The target is Rv1813c, an uncharacterized protein from Mycobacterium tuberculosis, represented here by this sequence: HLANGSMSEVMMSEIAGLPIPPIIHYGAIAYAPSGASGKAWHQRTPARAEQVALEKCGDKTCKVVSRFTRCGAVAYNGSKYQGGTGLTRRAAEDDAVNRLEGGRIVNWACN

The starting design is a 73-residue minibinder: PLPRLVREFIQDIADQVAESEGEAAARPYRRLLRRLERGSYSQAEIIRILREFARRVDREGAEQIDFLIYLLQ

The site consists largely of loops and strands, and the binder meets it with two helices. Helix 1 runs from target residues T88, R89 and R90, past R70, W108 and C110, to K39 and W41. Helix 4 lies along the target's proline-rich loop from P19 to H25 and also reaches H42, R44, R70 and N111. All structures and binding outcomes described here are computed predictions, not experimental measurements. Each mutant is compared with the parent sequence, meaning the best design at that point.

The first mutant, F9->W, enlarges a helix 1 residue that rests against target R70. In silico, its affinity declines sharply relative to the parent sequence, and the replacement is discarded. No reliable binding mode emerges, so new contacts cannot be assigned. The indole may be too large for the space that the phenyl ring occupies.

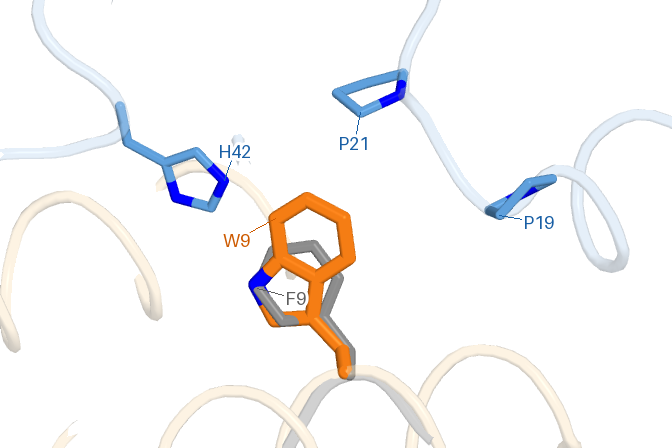
F9->W is shown with the parent overlaid on the mutant's pose, the old side chain in gray, the new one in orange, and target P19, P21 and H42 in blue. Dashes in these pictures mark polar contacts in a single prediction; some don't hold up in repeat predictions, and the text doesn't count them.

E63->N changes a helix 4 glutamate that touches target I23 and H25, hydrogen-bonds to H25 and forms a salt bridge with R44. For this binder, the predicted association is slightly favored over that of the parent sequence, and N63 is carried forward. The asparagine stays against I23 and hydrogen-bonds to its backbone. The salt bridge thus appears dispensable, perhaps because a shorter polar side chain fits well against the edge of the loop.

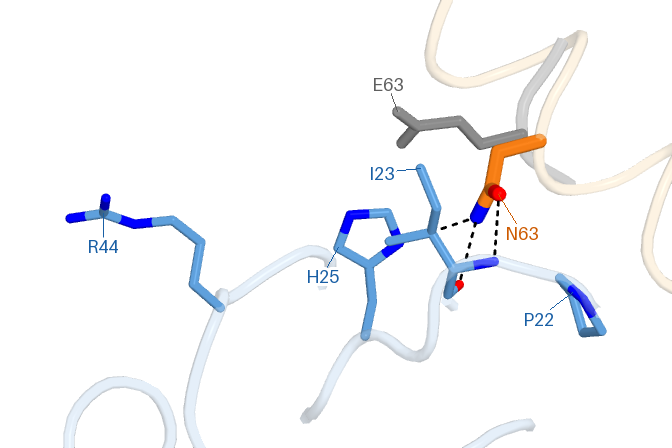
E63->N is shown with target P22, I23, H25 and R44.

I10->V removes one carbon from a helix 1 residue that has no persistent contact with the target. The replacement is predicted to make the binder much looser than the parent sequence, so I10 stays. The mutant cannot be placed on the target with confidence, and interface contacts do not explain why. One possibility is that I10 supports the binder's own core.

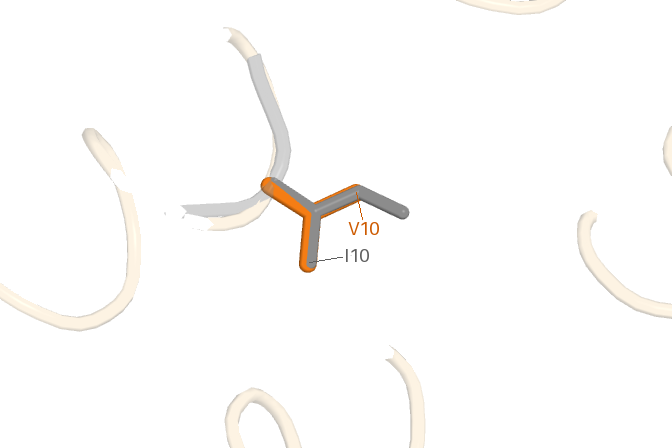
I10->V is shown with the parent overlaid and no target residue near enough to draw.

F67->M replaces a helix 4 ring that lies against target P22 and R70. Taken alone, this mutant is expected to bind more tightly than the parent sequence, and M67 is retained alongside N63. Methionine keeps both contacts, while binder Q64 gains a hydrogen bond to target H42. A flexible nonpolar chain may cover this patch while letting the helix settle more comfortably than a rigid ring allows.

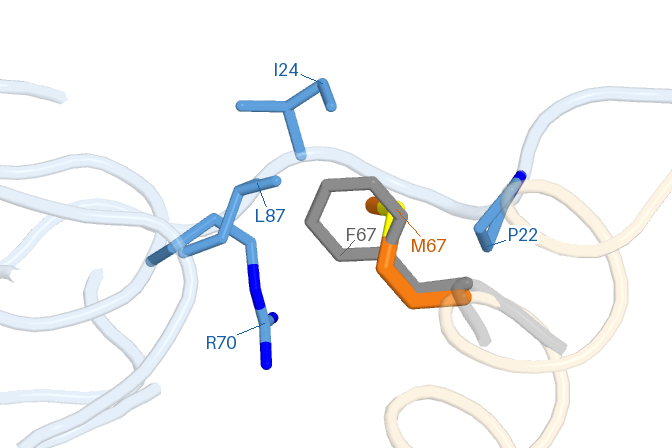
F67->M is shown with target P22, I24, R70 and L87.

F9->W is next made in the N63 and M67 background, where binder F9 still leans on target R70. Computed affinity falls far below that of the parent sequence, and F9 is kept. Again the complex has no dependable arrangement, which suggests that the changes in helix 4 do nothing to accommodate a larger ring on helix 1.

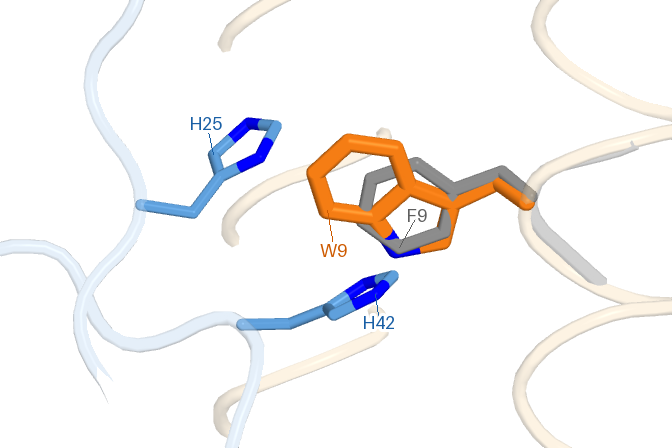
F9->W is shown with target H25 and H42, with the parent overlaid.

E8->Q + D12->M removes two acidic groups from helix 1. Binder E8 hydrogen-bonds to target T88 and touches T88 and R90, while binder D12 hydrogen-bonds to the backbone of target R89 and touches R89 and C110. The modelled association is strongly disfavored relative to the parent sequence, and neither replacement is kept. The binding mode becomes uncertain. Losing negative charge beside two arginines could be costly, as could losing the backbone bond, but the two effects cannot be separated.

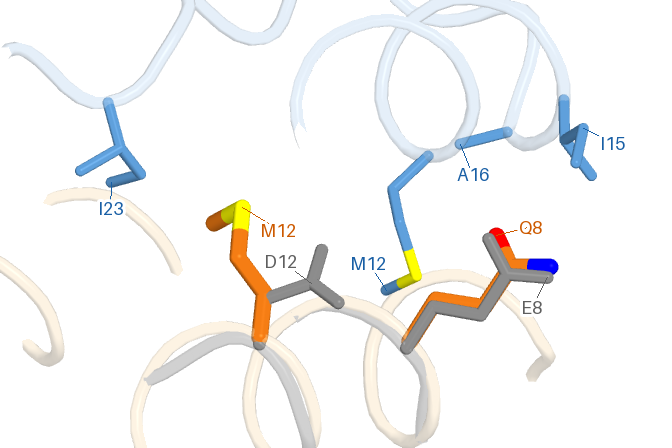
E8->Q + D12->M is shown with target M12, I15, A16 and I23, with the parent overlaid.

D15->W puts a large aromatic group where a helix 1 aspartate touches target W108. The prediction is a far looser binder than the parent sequence, so D15 remains. With no trustworthy placement, there is no evidence that the two tryptophans stack. The added bulk may not fit, or the lost charge may matter near the target's basic residues.

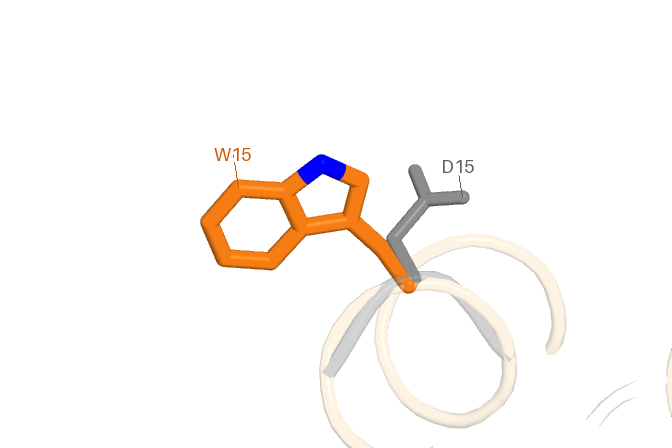
D15->W is shown with the parent overlaid and no target residue within drawing distance.

Q64->L + Y70->V alters two helix 4 positions. Binder Q64 hydrogen-bonds to target H42 and touches N111, and binder Y70 lies against target P21 and P22. This mutant is expected to bind much less tightly than the parent sequence and is set aside. Its contacts cannot be read with confidence. Leucine offers no side-chain hydrogen bond, and valine lacks the flat aromatic face that suits proline rings, so either could contribute.

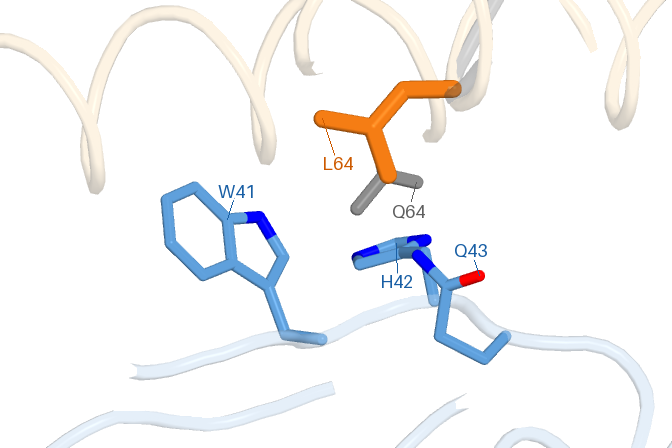
Q64->L is shown with target W41, H42 and Q43, with the parent overlaid.

Q16->F + E60->N involves both helices. Binder Q16 sits against target W41 and W108 and hydrogen-bonds to the C110 backbone, while binder E60 touches target H42. In silico, affinity drops steeply relative to the parent sequence, and the pair is discarded. No well-defined complex results. Phenylalanine might seem suited to two tryptophans, but it cannot reproduce the backbone bond, a plausible cost that cannot be distinguished from any effect of N60.

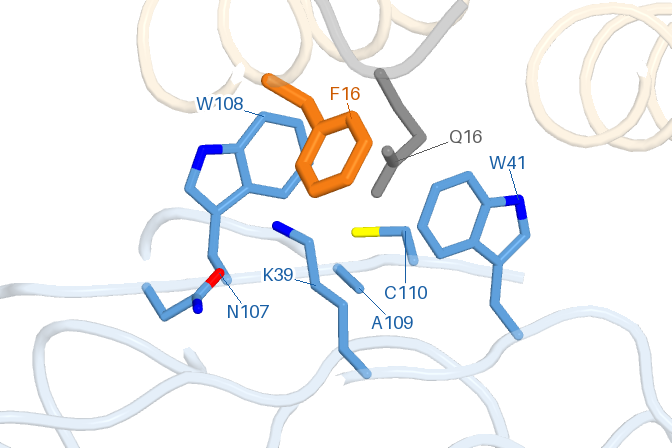
Q16->F is shown with target K39, W41, N107, W108, A109 and C110.

E8->S + M67->F shortens the glutamate that meets target T88 and R90 and restores the ring where methionine touches target P22 and R70. Predicted association is disfavored relative to the parent sequence, so E8 and M67 stay. S8 touches T88 without a hydrogen bond, and F67 keeps both partners and adds target L87. Binder L71 and D66 also gain contacts, with target L87 and L2 respectively, but binder N63 no longer nestles against I23 and Q64 loses its bond to H42. That bond appeared with M67, so the ring may be shifting helix 4, although S8 may share the cost.

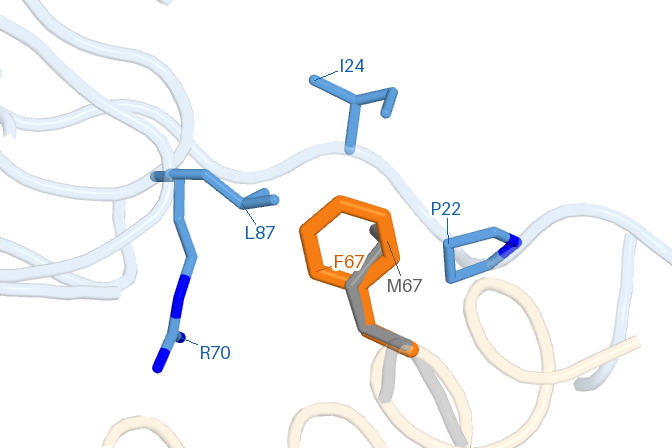
M67->F is shown with target P22, I24, R70 and L87.

N63->D + Q64->S changes adjacent helix 4 residues. In the parent sequence, N63 touches target I23 and H25, hydrogen-bonding to the I23 backbone and to H25, while Q64 bonds to target H42 and touches N111. The pair is predicted to make a tighter binder, and both replacements join M67 in the parent sequence. D63 gives up the backbone bond but keeps the other contacts, and S64 hydrogen-bonds to the N111 backbone. Short polar groups may suit this close approach to the target, though neither replacement can be credited alone.

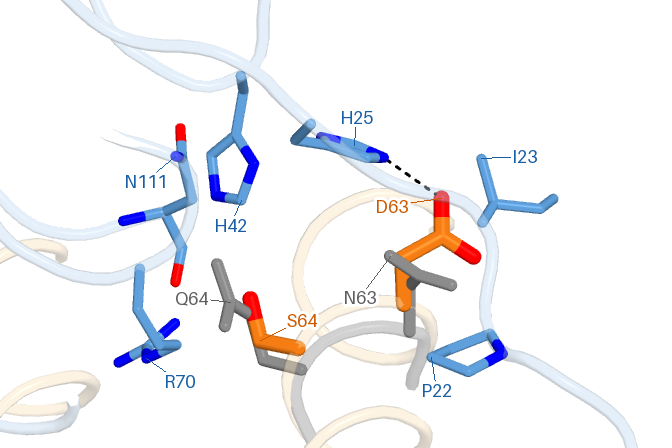
N63->D + Q64->S is shown with target P22, I23, H25, H42, R70 and N111.

D63->H exchanges the aspartate that touches target I23 and bonds to H25 for an imidazole. By the prediction, this mutant may well bind about as tightly as the parent sequence, which keeps D63. H63 hydrogen-bonds to the I23 backbone and rests on H25. Elsewhere, binder D15 gains a salt bridge with target R89, S64 bonds to target H42 and Y70 reaches target I20, while D12 loses contact with target C110. These shifts may balance, and negative charge seems unnecessary at position 63.

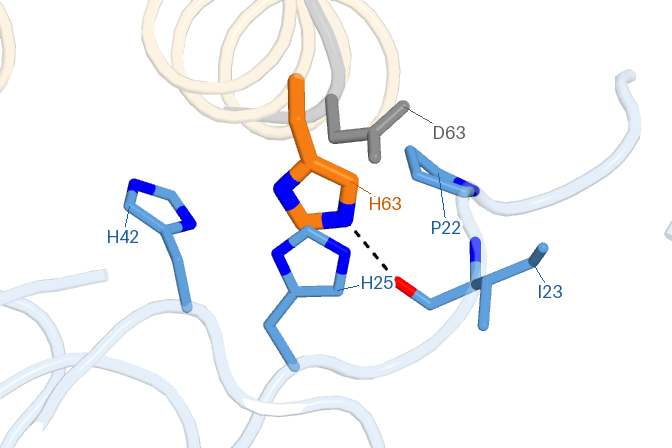
D63->H is shown with target P22, I23, H25 and H42.

F9->D substitutes a carboxylate for the ring lying against target R70. Computed affinity declines greatly relative to the parent sequence, and F9 is retained. D9 only grazes R70, forming no salt bridge. Binder E8 loses its hold on target T88, and D12 loses its bond to the R89 backbone, although it gains a salt bridge with R89 and contact with target W108. Binder S64 also gains a bond to target H42. Together with the tryptophan mutants, this suggests that a ring of phenylalanine's size helps seat helix 1.

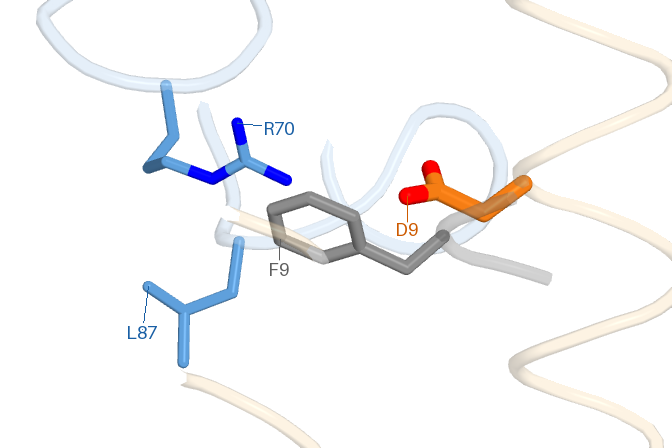
F9->D is shown with target R70 and L87.

S20->N enlarges a small helix 1 residue that touches target W41. For this binder, modelled association is heavily disfavored relative to the parent sequence, so S20 stays. The mutant has no convincing position on the target. There may be too little room for an amide beside the indole.

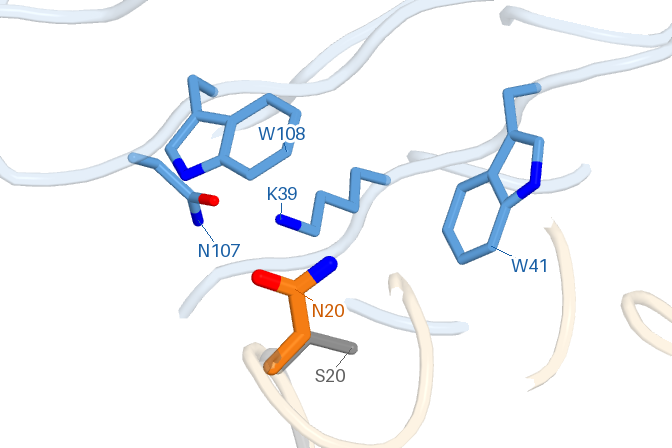
S20->N is shown with target K39, W41, N107 and W108, with the parent overlaid.

E8->V + Q16->V introduces two valines into helix 1. Binder E8 here bonds to target T88 and pairs with R90, while binder Q16 contacts target W41, W108 and the C110 backbone. The replacements are predicted to loosen binding greatly relative to the parent sequence and are dropped. The resulting interface is unresolved. Valine can make none of these polar interactions, and its branched side chain is less favorable in a helix, but neither position is tested alone.

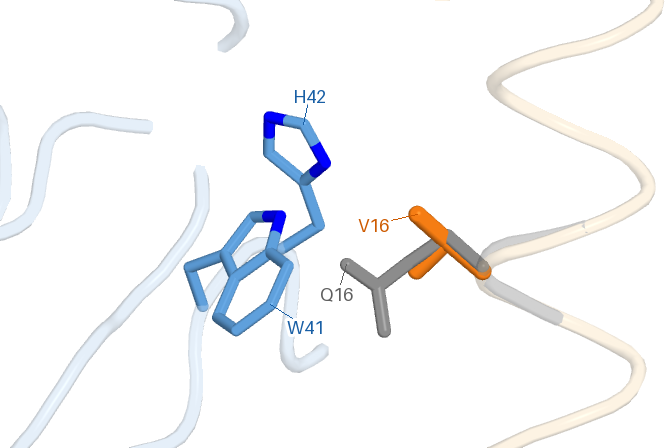
Q16->V is shown with target W41 and H42, with the parent overlaid.

D12->I replaces the aspartate that touches target R89 and C110 and bonds to the R89 backbone. Taken alone, this mutant is expected to bind far less tightly than the parent sequence, and D12 is kept. No reliable complex is obtained. As with the earlier mutant containing methionine here, the result is consistent with a need for a hydrogen-bond acceptor facing the target backbone.

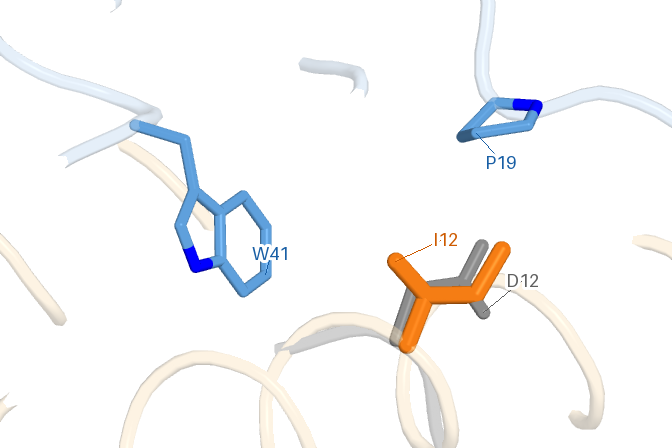
D12->I is shown with target P19 and W41, with the parent overlaid.

The best design overall carries E63->D + Q64->S + F67->M. Its predicted binding is far better than that of the starting design, and its interface is modelled with confidence. Its sequence is: PLPRLVREFIQDIADQVAESEGEAAARPYRRLLRRLERGSYSQAEIIRILREFARRVDREGADSIDMLIYLLQ

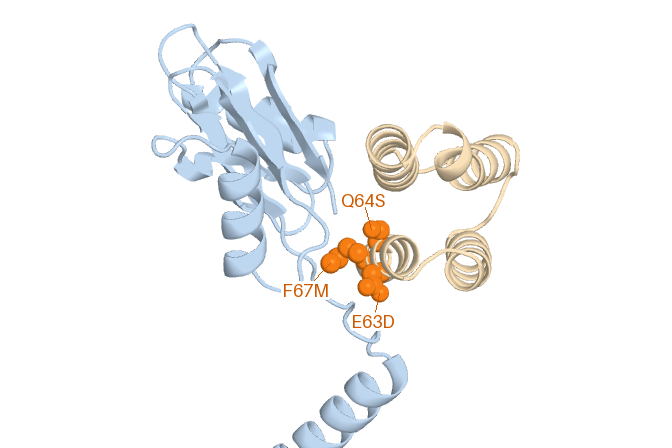
The whole final complex is shown with the target in pale blue, the binder in pale orange, and side chains that differ from the start as orange spheres.

On helix 1, the predictions favor closely fitted, mostly polar side chains. Single replacements support F9 against target R70, D12 at the target R89 backbone, D15 beside target W108 and a small S20 against target W41, as well as I10, despite its lack of steady target contact. Binder E8, near target T88 and R90, and Q16, at the target tryptophans and C110 backbone, also appear worth keeping, although the evidence comes only from double mutants.

On helix 4, the predictions favor a flexible nonpolar M67 against target P22 and a small hydrogen-bonding S64, tested together with D63, at the target N111 backbone. Position 63 suits a polar residue that engages target I23 and H25, with aspartate and histidine faring similarly. An aromatic Y70 over the target prolines has more tentative support. The changes to avoid, by these predictions, are added bulk along helix 1, hydrophobic residues in place of hydrogen-bonding ones, and an acid in place of F9 merely because a target arginine lies nearby.